Designing an antibody Fv against NAD(P)H-quinone oxidoreductase subunit O

The target is NAD(P)H-quinone oxidoreductase subunit O from Acaryochloris marina: MAVKKGSLVRIVPEKFENSVEAKASDRRLPPYVFEGTGEVLEIKGDYAQIQFRVPVPTVWLRVDQLEAA

The starting Fv, with VH and VL each numbered sequentially, is: VH: QVQLVQSGAEVKKPGASVKVSCKAFGYNFGFFHTHWVRQAPGQGLEWVGWIDPVNGETNYAQKFQGRVTMTRDTSISTAYMELSRLRSDDTAVYYCARDAGFTPTLSIWGQGTMVTVSS VL: DIQMTQSPSSVSASVGDRVTIACRASESRQYISNWYQQRPGKAPQLLIYAEGLVNSGVPSRFSGSGSGTDFTLTINSLQPEDFATYYCQQASGDSTTFGGGTKLEIK

Backbone model:
Amino acid sequence: MAVKKGSLVRIVPEKFENSVEAKASDRRLPPYVFEGTGEVLEIKGDYAQIQFRVPVPTVWLRVDQLEAA
Amino acid sequence: QVQLVQSGAEVKKPGASVKVSCKAFGYNFGFFHTHWVRQAPGQGLEWVGWIDPVNGETNYAQKFQGRVTMTRDTSISTAYMELSRLRSDDTAVYYCARDAGFTPTLSIWGQGTMVTVSS
Amino acid sequence: DIQMTQSPSSVSASVGDRVTIACRASESRQYISNWYQQRPGKAPQLLIYAEGLVNSGVPSRFSGSGSGTDFTLTINSLQPEDFATYYCQQASGDSTTFGGGTKLEIK
Repeated sequence: MAVKKGSLVRIVPEKFENSVEAKASDRRLPPYVFEGTGEVLEIKGDYAQIQFRVPVPTVWLRVDQLEAA
Repeated sequence: QVQLVQSGAEVKKPGASVKVSCKAFGYNFGFFHTHWVRQAPGQGLEWVGWIDPVNGETNYAQKFQGRVTMTRDTSISTAYMELSRLRSDDTAVYYCARDAGFTPTLSIWGQGTMVTVSS
Repeated sequence: DIQMTQSPSSVSASVGDRVTIACRASESRQYISNWYQQRPGKAPQLLIYAEGLVNSGVPSRFSGSGSGTDFTLTINSLQPEDFATYYCQQASGDSTTFGGGTKLEIK
């Protein structure tokens, strides 16, 4: 299923690993990052804006790091 | 090597505006929000707001609504904060800070920019 | 709007002492709680994030704990470089709030 605005997604761990985003992130990530889902709010090019189901700022991830939940 | 480098100190008169720059090195500028936090001499930390560098969305503390404008130039990985109608109690060190991507934790801080407002 | 009450506002201690700093939030929600150290003349630095996760490069003598509205930063066996001002923070997707700070001074 294609990732688009309004999709519920989760991060694909092996595709996120070794990315620039992973290397710049905190060493220990909160559980909601890999155990939860997020909603795609907006897509710009190869990136999707993700809102997790906790009260945190949105984050932009590559579409190829995401899968439909 | 991850760092934020801010523009130099400014001296301004009341009623003027100031624009502070914050250049990012060593990370994907678009992945993280950039926050601005100020500190008046001898005082605590005061959050000013954040900018999402990808879409330009901003969120400002209510105290600064109408006087602050945050912008960015993604081509040079630089965030800006402009504060208008300056008054003497705007005298402070202004920090930019990067959040942690997945959390609203301010993990990397710039060196600070002193803005002095005096007549 | 979340309010942060940080106590004490200052503390005087000796090298080797154990110090605990407290922070109380006005509401208990899914907020992220963090601690920062600011040495004189320097920018703040992240110590503890997400209530108790220790930032890279932070000595093991620093620890954070708490839940709900009550959070603490503990420094075991104070070192000379630990004399600084400490701030708690709670943040949400909309905004962030810092505590008023705790100045840790050498006795």

All structures and binding effects here are computed, and only experiments could confirm them.

Trial 1 makes VH Gly101Pro in CDR-H3. The starting design, our first reference, has no reliable placement on the target, so its residues have no assignable contacts. By the model, the variant is just as unlikely to bind, and its placement is equally uncertain.

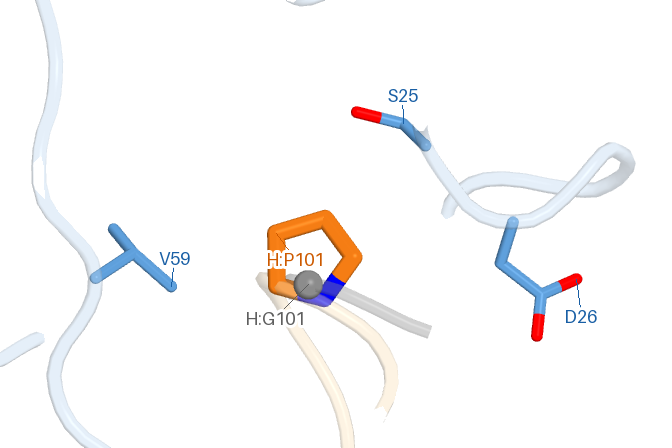
VH Gly101Pro with target Ser25, Asp26 and Val59, showing the old residue in gray, the new in orange and the target's in blue. Dashes in these pictures mark polar contacts in a single prediction; the description keeps to bonds found in a majority of the models.

Trial 2 makes VH Asn55Leu in CDR-H2, replacing an amide with a hydrophobic group of similar size. The prediction remains as poor as the reference's, with no dependable binding mode.

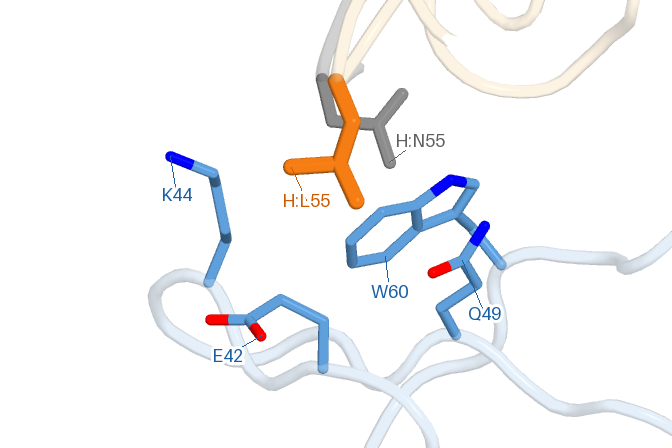
VH Asn55Leu with target Glu42, Lys44, Gln49 and Trp60.

Trial 3 enlarges the neighboring residue with VH Val54Leu. The calculation finds no improvement and still cannot place the Fv.

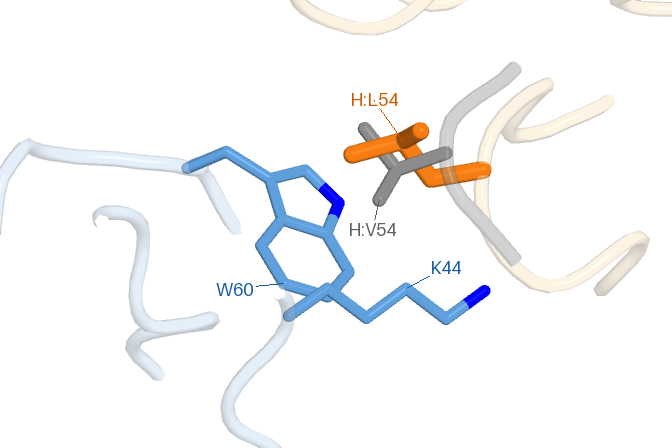
VH Val54Leu with target Lys44 and Trp60.

Trial 4 makes both positions aromatic with VH Val54Phe + VH Asn55Tyr. The pair is no more likely to bind, by the model, and yields no trustworthy contacts.

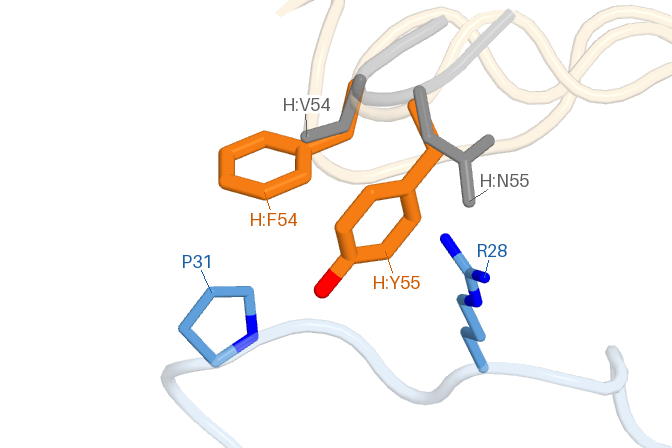
VH Val54Phe + VH Asn55Tyr with target Arg28 and Pro31, the old binder superimposed on the new pose.

Trial 5 combines VH Val54Met + VH Thr103Gly, in CDR-H2 and CDR-H3. Predicted binding stays equally poor and the complex unsettled, so the starting design remains the reference.

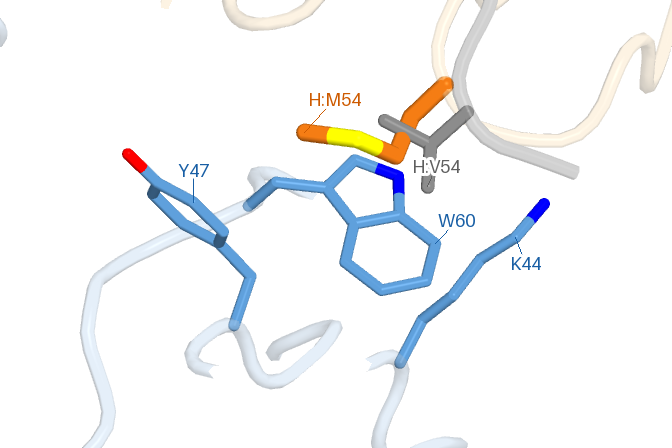
VH Val54Met with target Lys44, Tyr47 and Trp60.

Trial 6 combines VH Val54Met + VL Gly93Tyr, the latter in CDR-L3. Predicted affinity increases, and this design becomes the reference. The Fv now has a defined placement. VH Met54 rests against target Tyr47 and Trp60, and its backbone hydrogen-bonds to target Lys44. VL Tyr93 lies along target Pro55, Val56 and Pro57, with a main-chain hydrogen bond to Pro55. Covering these nonpolar surfaces plausibly anchors both chains. Neither substitution is tested alone, so the credit belongs to the pair.

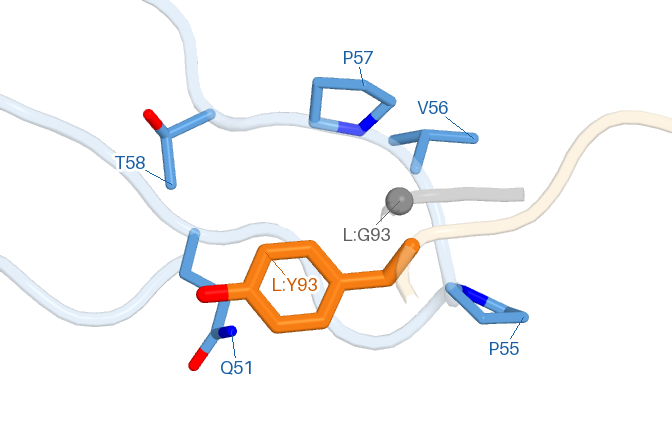
VL Gly93Tyr with target Gln51, Pro55, Val56, Pro57 and Thr58.

Trial 7 makes VH Thr103Tyr, where the threonine contacts target Pro30. Predicted affinity is about the same, and the reference stands. The tyrosine keeps that contact, reaches target Asp26 and hydrogen-bonds to the backbone of target Arg28. Losses elsewhere may offset these gains, since VH Met54 leaves target Tyr47 and VH Phe102 leaves target Ile11.

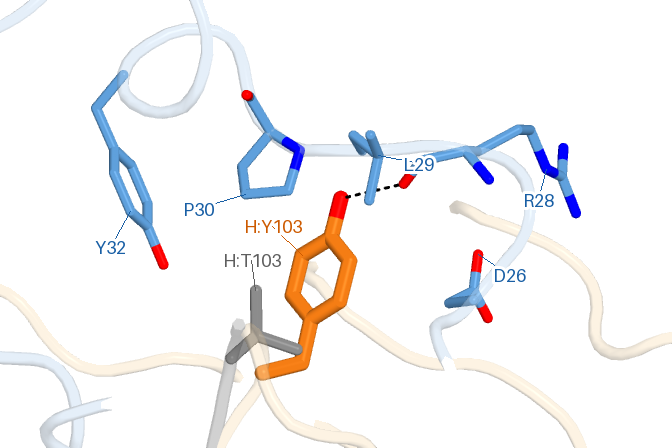
VH Thr103Tyr with target Asp26, Arg28, Leu29, Pro30 and Tyr32.

Trial 8 makes VH Ala100Arg in CDR-H3, where the alanine sits against target Asp26. The calculation disfavors it, and it is dropped. The Fv can no longer be placed reliably. Although arginine could pair with aspartate in principle, this position probably lacks room for it.

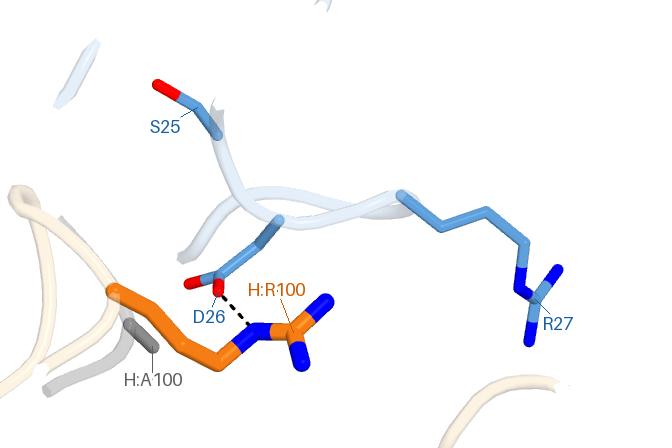
VH Ala100Arg with target Ser25, Asp26 and Arg27.

Trial 9 makes VH Phe31Leu in CDR-H1, where the ring touches target Glu21 and Tyr47. Predicted affinity increases greatly, and the leucine joins the reference. It keeps only the Tyr47 contact, but the backbones of VH Ala100 and VH Phe102 gain hydrogen bonds to target Ser25 and Asp26, respectively. The smaller side chain may let CDR-H3 seat better, so giving up a contact in one loop can benefit another.

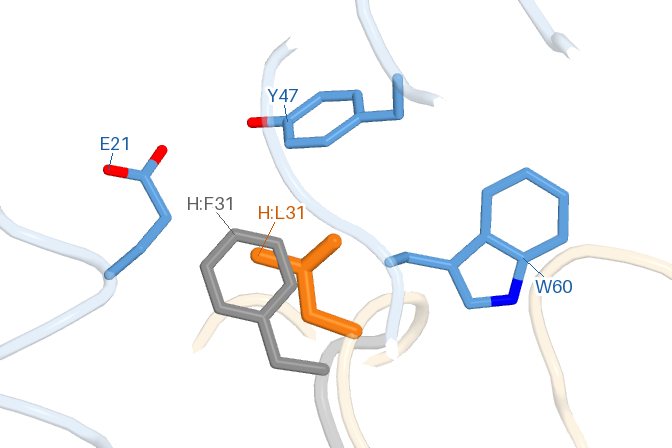
VH Phe31Leu with target Glu21, Tyr47 and Trp60.

Trial 10 makes VL Asn55Glu in CDR-L2, where the asparagine only grazes target Arg27. The substitution is predicted to strengthen binding and is carried forward. The glutamate's contact is just as marginal, so direct contacts do not explain the gain. Longer-range attraction to the positive arginine is one possibility.

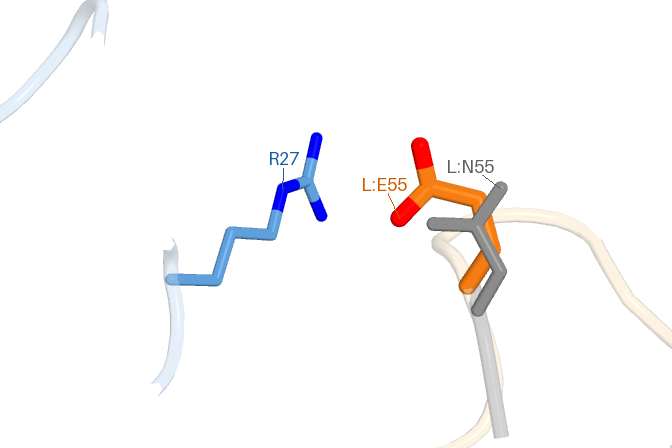
VL Asn55Glu with target Arg27.

Trial 11 makes VH Gly101Arg, where the glycine lightly brushes target Ser25, Asp26, Thr58 and Val59. Predicted affinity decreases, so glycine stays. The arginine contacts target Val59 and hydrogen-bonds to target Ser25 and the Trp60 backbone. However, VH Phe32 loses its packing with target Ser25, VH Asp52 its packing with target Trp60, and VH Asn55 its bond to target Glu42. The added bulk seems to disturb the surrounding fit.

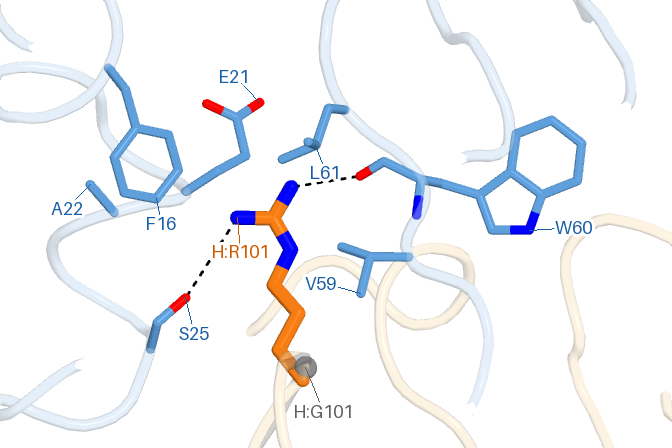
VH Gly101Arg with target Phe16, Glu21, Ser25, Val59 and Trp60.

Trial 12 retries VH Asn55Leu, now that the asparagine hydrogen-bonds to target Glu42 and touches target Trp60. The calculation shows no clear preference, and the reference is kept. Leucine packs against both residues but cannot make that bond. VL gains contacts elsewhere while VL Tyr93 loses much of its hold on target Pro55 to Pro57, and these changes may cancel.

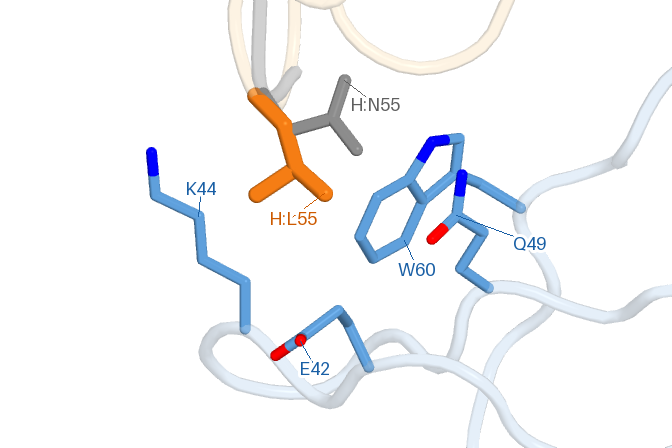
VH Asn55Leu with target Glu42, Lys44, Gln49 and Trp60.

Trial 13 makes VH Asp52Glu in CDR-H2, where the aspartate both hydrogen-bonds to and leans on target Trp60. Predicted affinity hardly moves, and aspartate is retained. Glutamate preserves both interactions, suggesting that either length of acidic side chain can serve.

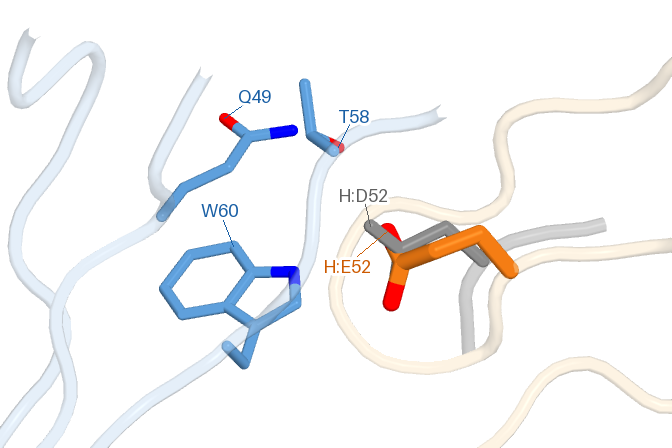
VH Asp52Glu with target Gln49, Thr58 and Trp60.

Trial 14 makes VL Tyr49Gln, at a framework position that lies against target Arg27. By the model, the variant is about as likely to bind, and it is not adopted. Glutamine only skims target Asp26 to Arg28, but VL Leu53 and the VL Val54 backbone now engage target Arg27, perhaps compensating for the lost ring.

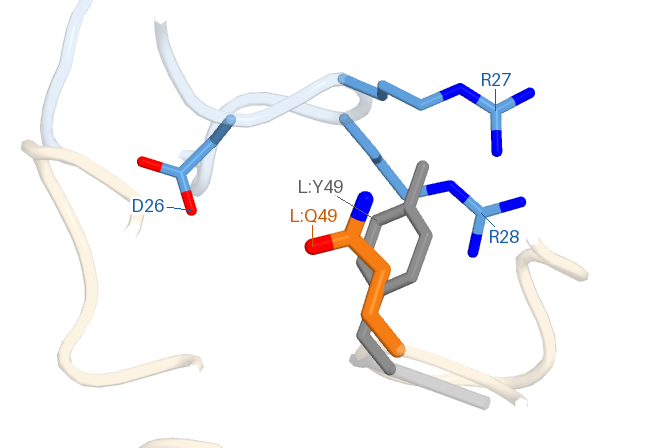
VL Tyr49Gln with target Asp26, Arg27 and Arg28.

Trial 15 makes VH Phe102Thr in CDR-H3. The phenylalanine is surrounded by target Ile11, Phe16, Ser25, Leu29, Val33, Phe52, Val59 and Leu61, and its backbone hydrogen-bonds to target Asp26 and Tyr32. Predicted affinity decreases sharply, and the substitution is discarded. Threonine touches and hydrogen-bonds to target Ser25 and keeps the Tyr32 bond, but it reaches none of the hydrophobic lining. Leaving this pocket unfilled is the likely cost.

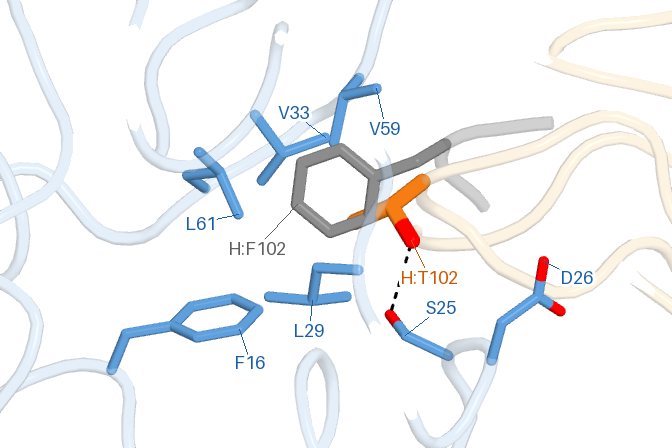
VH Phe102Thr with target Phe16, Ser25, Leu29, Val33, Val59 and Leu61.

Trial 16 makes VH Met54Trp, where methionine contacts target Tyr47 and Trp60 and bonds through its backbone to target Lys44. The calculation strongly disfavors it, so methionine stays. Tryptophan touches all three residues, but the backbone bond disappears, as do the bonds from VH Asn55 to target Glu42 and from the VH Thr103 backbone to target Asp26. A large, rigid ring probably cannot adapt here as flexible methionine does.

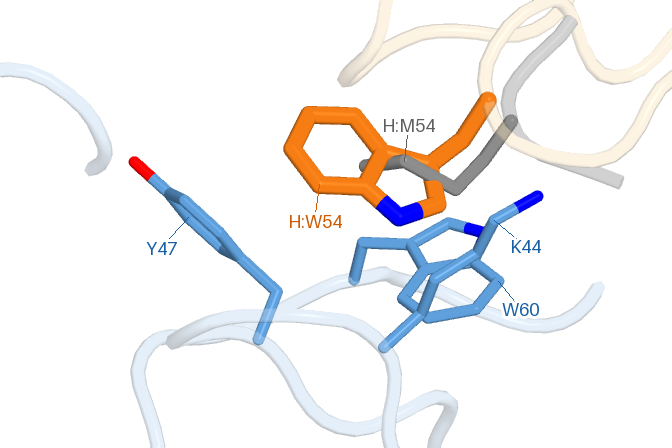
VH Met54Trp with target Lys44, Tyr47 and Trp60.

Trial 17 makes VH Phe32Leu in CDR-H1, where the ring covers target Ala24 and Ser25. This is predicted to weaken binding and is not kept. Leucine scarcely reaches target Ala24, and hydrogen bonds are lost from VH Arg98 to that residue's backbone and from VH Ala100 to target Ser25. The ring appears to support CDR-H3 here, although the same substitution is favored one position earlier.

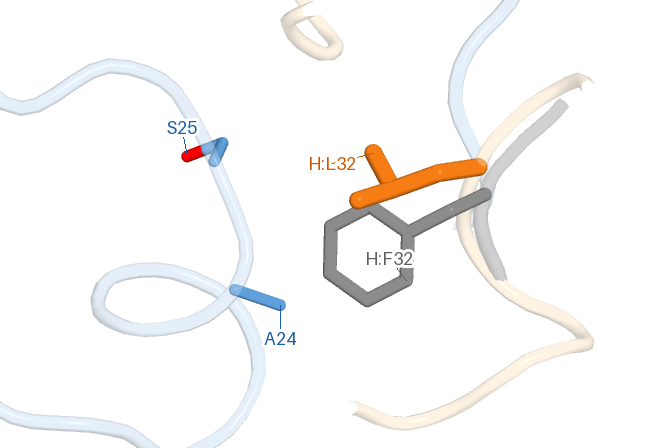
VH Phe32Leu with target Ala24 and Ser25.

Trial 18 combines VH Asp52Glu + VH Gly101Pro. The aspartate engages target Trp60, while the glycine makes glancing contact with target Ser25, Asp26, Thr58 and Val59. The pair is far less likely to bind, by the model, and the reference holds. VH Glu52 still engages target Trp60, and VH Pro101 meets target Asp26, but VH Phe32, Glu57 and Arg98 lose interactions with target Ser25, Gln49 and Ala24, respectively. Since the glutamate alone is about neutral, the proline is the likelier cause, by itself or in combination, perhaps because it restricts the loop's backbone.

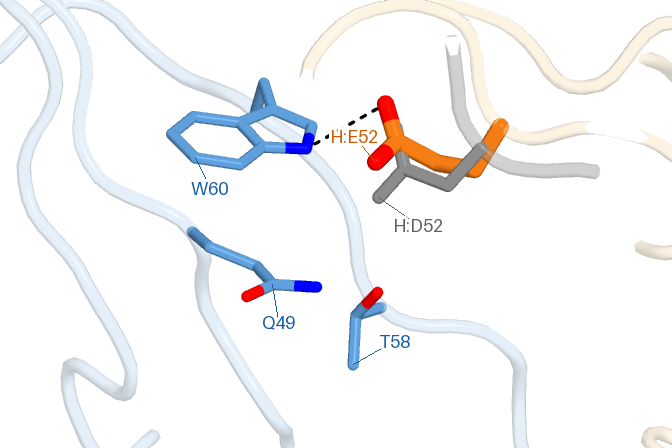
VH Asp52Glu with target Gln49, Thr58 and Trp60.

Trial 19 combines VH Asn55Leu + VH Thr105Asp. The asparagine contacts target Glu42 and Trp60, whereas the CDR-H3 threonine has no consistent partner. Predicted affinity is essentially unchanged, and neither substitution is kept. VH Leu55 packs as in trial 12, and VH Asp105 forms a salt bridge with target Arg27. Any benefit may be offset as VH Phe32 leaves target Ala24 and Ser25 and VH Glu57 loses its bond to target Gln49.

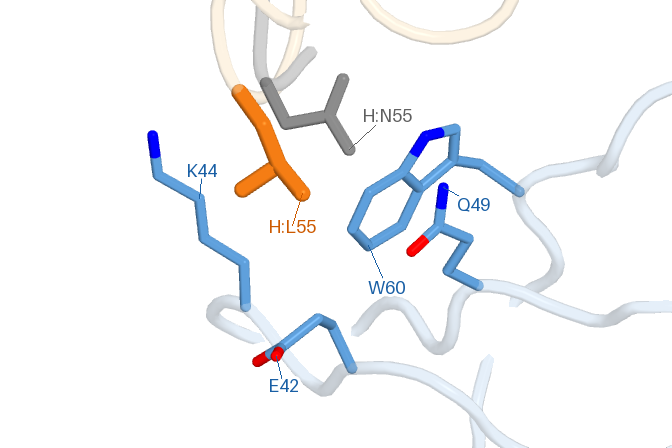
VH Asn55Leu with target Glu42, Lys44, Gln49 and Trp60.

The best design is the reference from trial 10, carrying VH Phe31Leu + VH Val54Met + VL Asn55Glu + VL Gly93Tyr. Its interface is confidently modelled, and it is predicted to be far more likely to bind than the starting Fv.

Its sequence is: VH: QVQLVQSGAEVKKPGASVKVSCKAFGYNFGLFHTHWVRQAPGQGLEWVGWIDPMNGETNYAQKFQGRVTMTRDTSISTAYMELSRLRSDDTAVYYCARDAGFTPTLSIWGQGTMVTVSS VL: DIQMTQSPSSVSASVGDRVTIACRASESRQYISNWYQQRPGKAPQLLIYAEGLVESGVPSRFSGSGSGTDFTLTINSLQPEDFATYYCQQASYDSTTFGGGTKLEIK

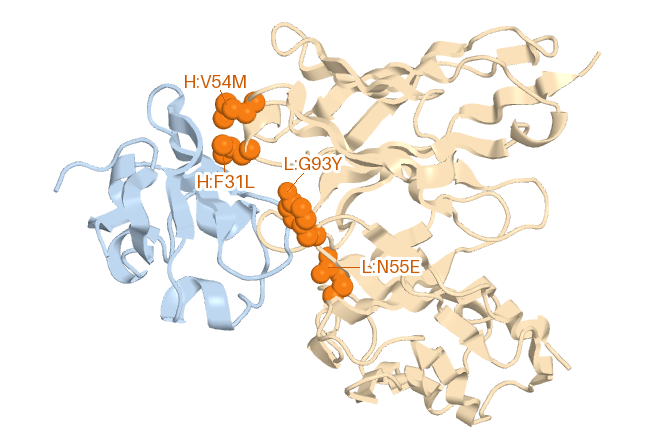
The final complex, with the target in pale blue, the binder in pale orange and the side chains that differ from the start as orange spheres.

Against this target, the predictions favor a large hydrophobic side chain, here VH Phe102, in the pocket lined by target Phe16, Leu29, Val59 and their neighbors. Beside it they favor small residues, VH Ala100 and Gly101, with the CDR-H3 backbone hydrogen-bonded to target Ser25 and Asp26. In CDR-H1 they prefer leucine at VH 31 and phenylalanine at VH 32. Flexible VH Met54 on target Tyr47 and Trp60 and aromatic VL Tyr93 on target Pro55 to Pro57 are favored as a pair, and glutamate is preferred at VL 55, near target Arg27.

VH 52, 55 and 103 and VL 49 tolerate the single substitutions tried in the established complex, without clear gain. The calculations argue against shrinking VH 102 or VH 32, putting arginine at VH 100 or 101 or tryptophan at VH 54, and probably proline at VH 101. A new local contact is best judged by what it costs the rest of the predicted interface.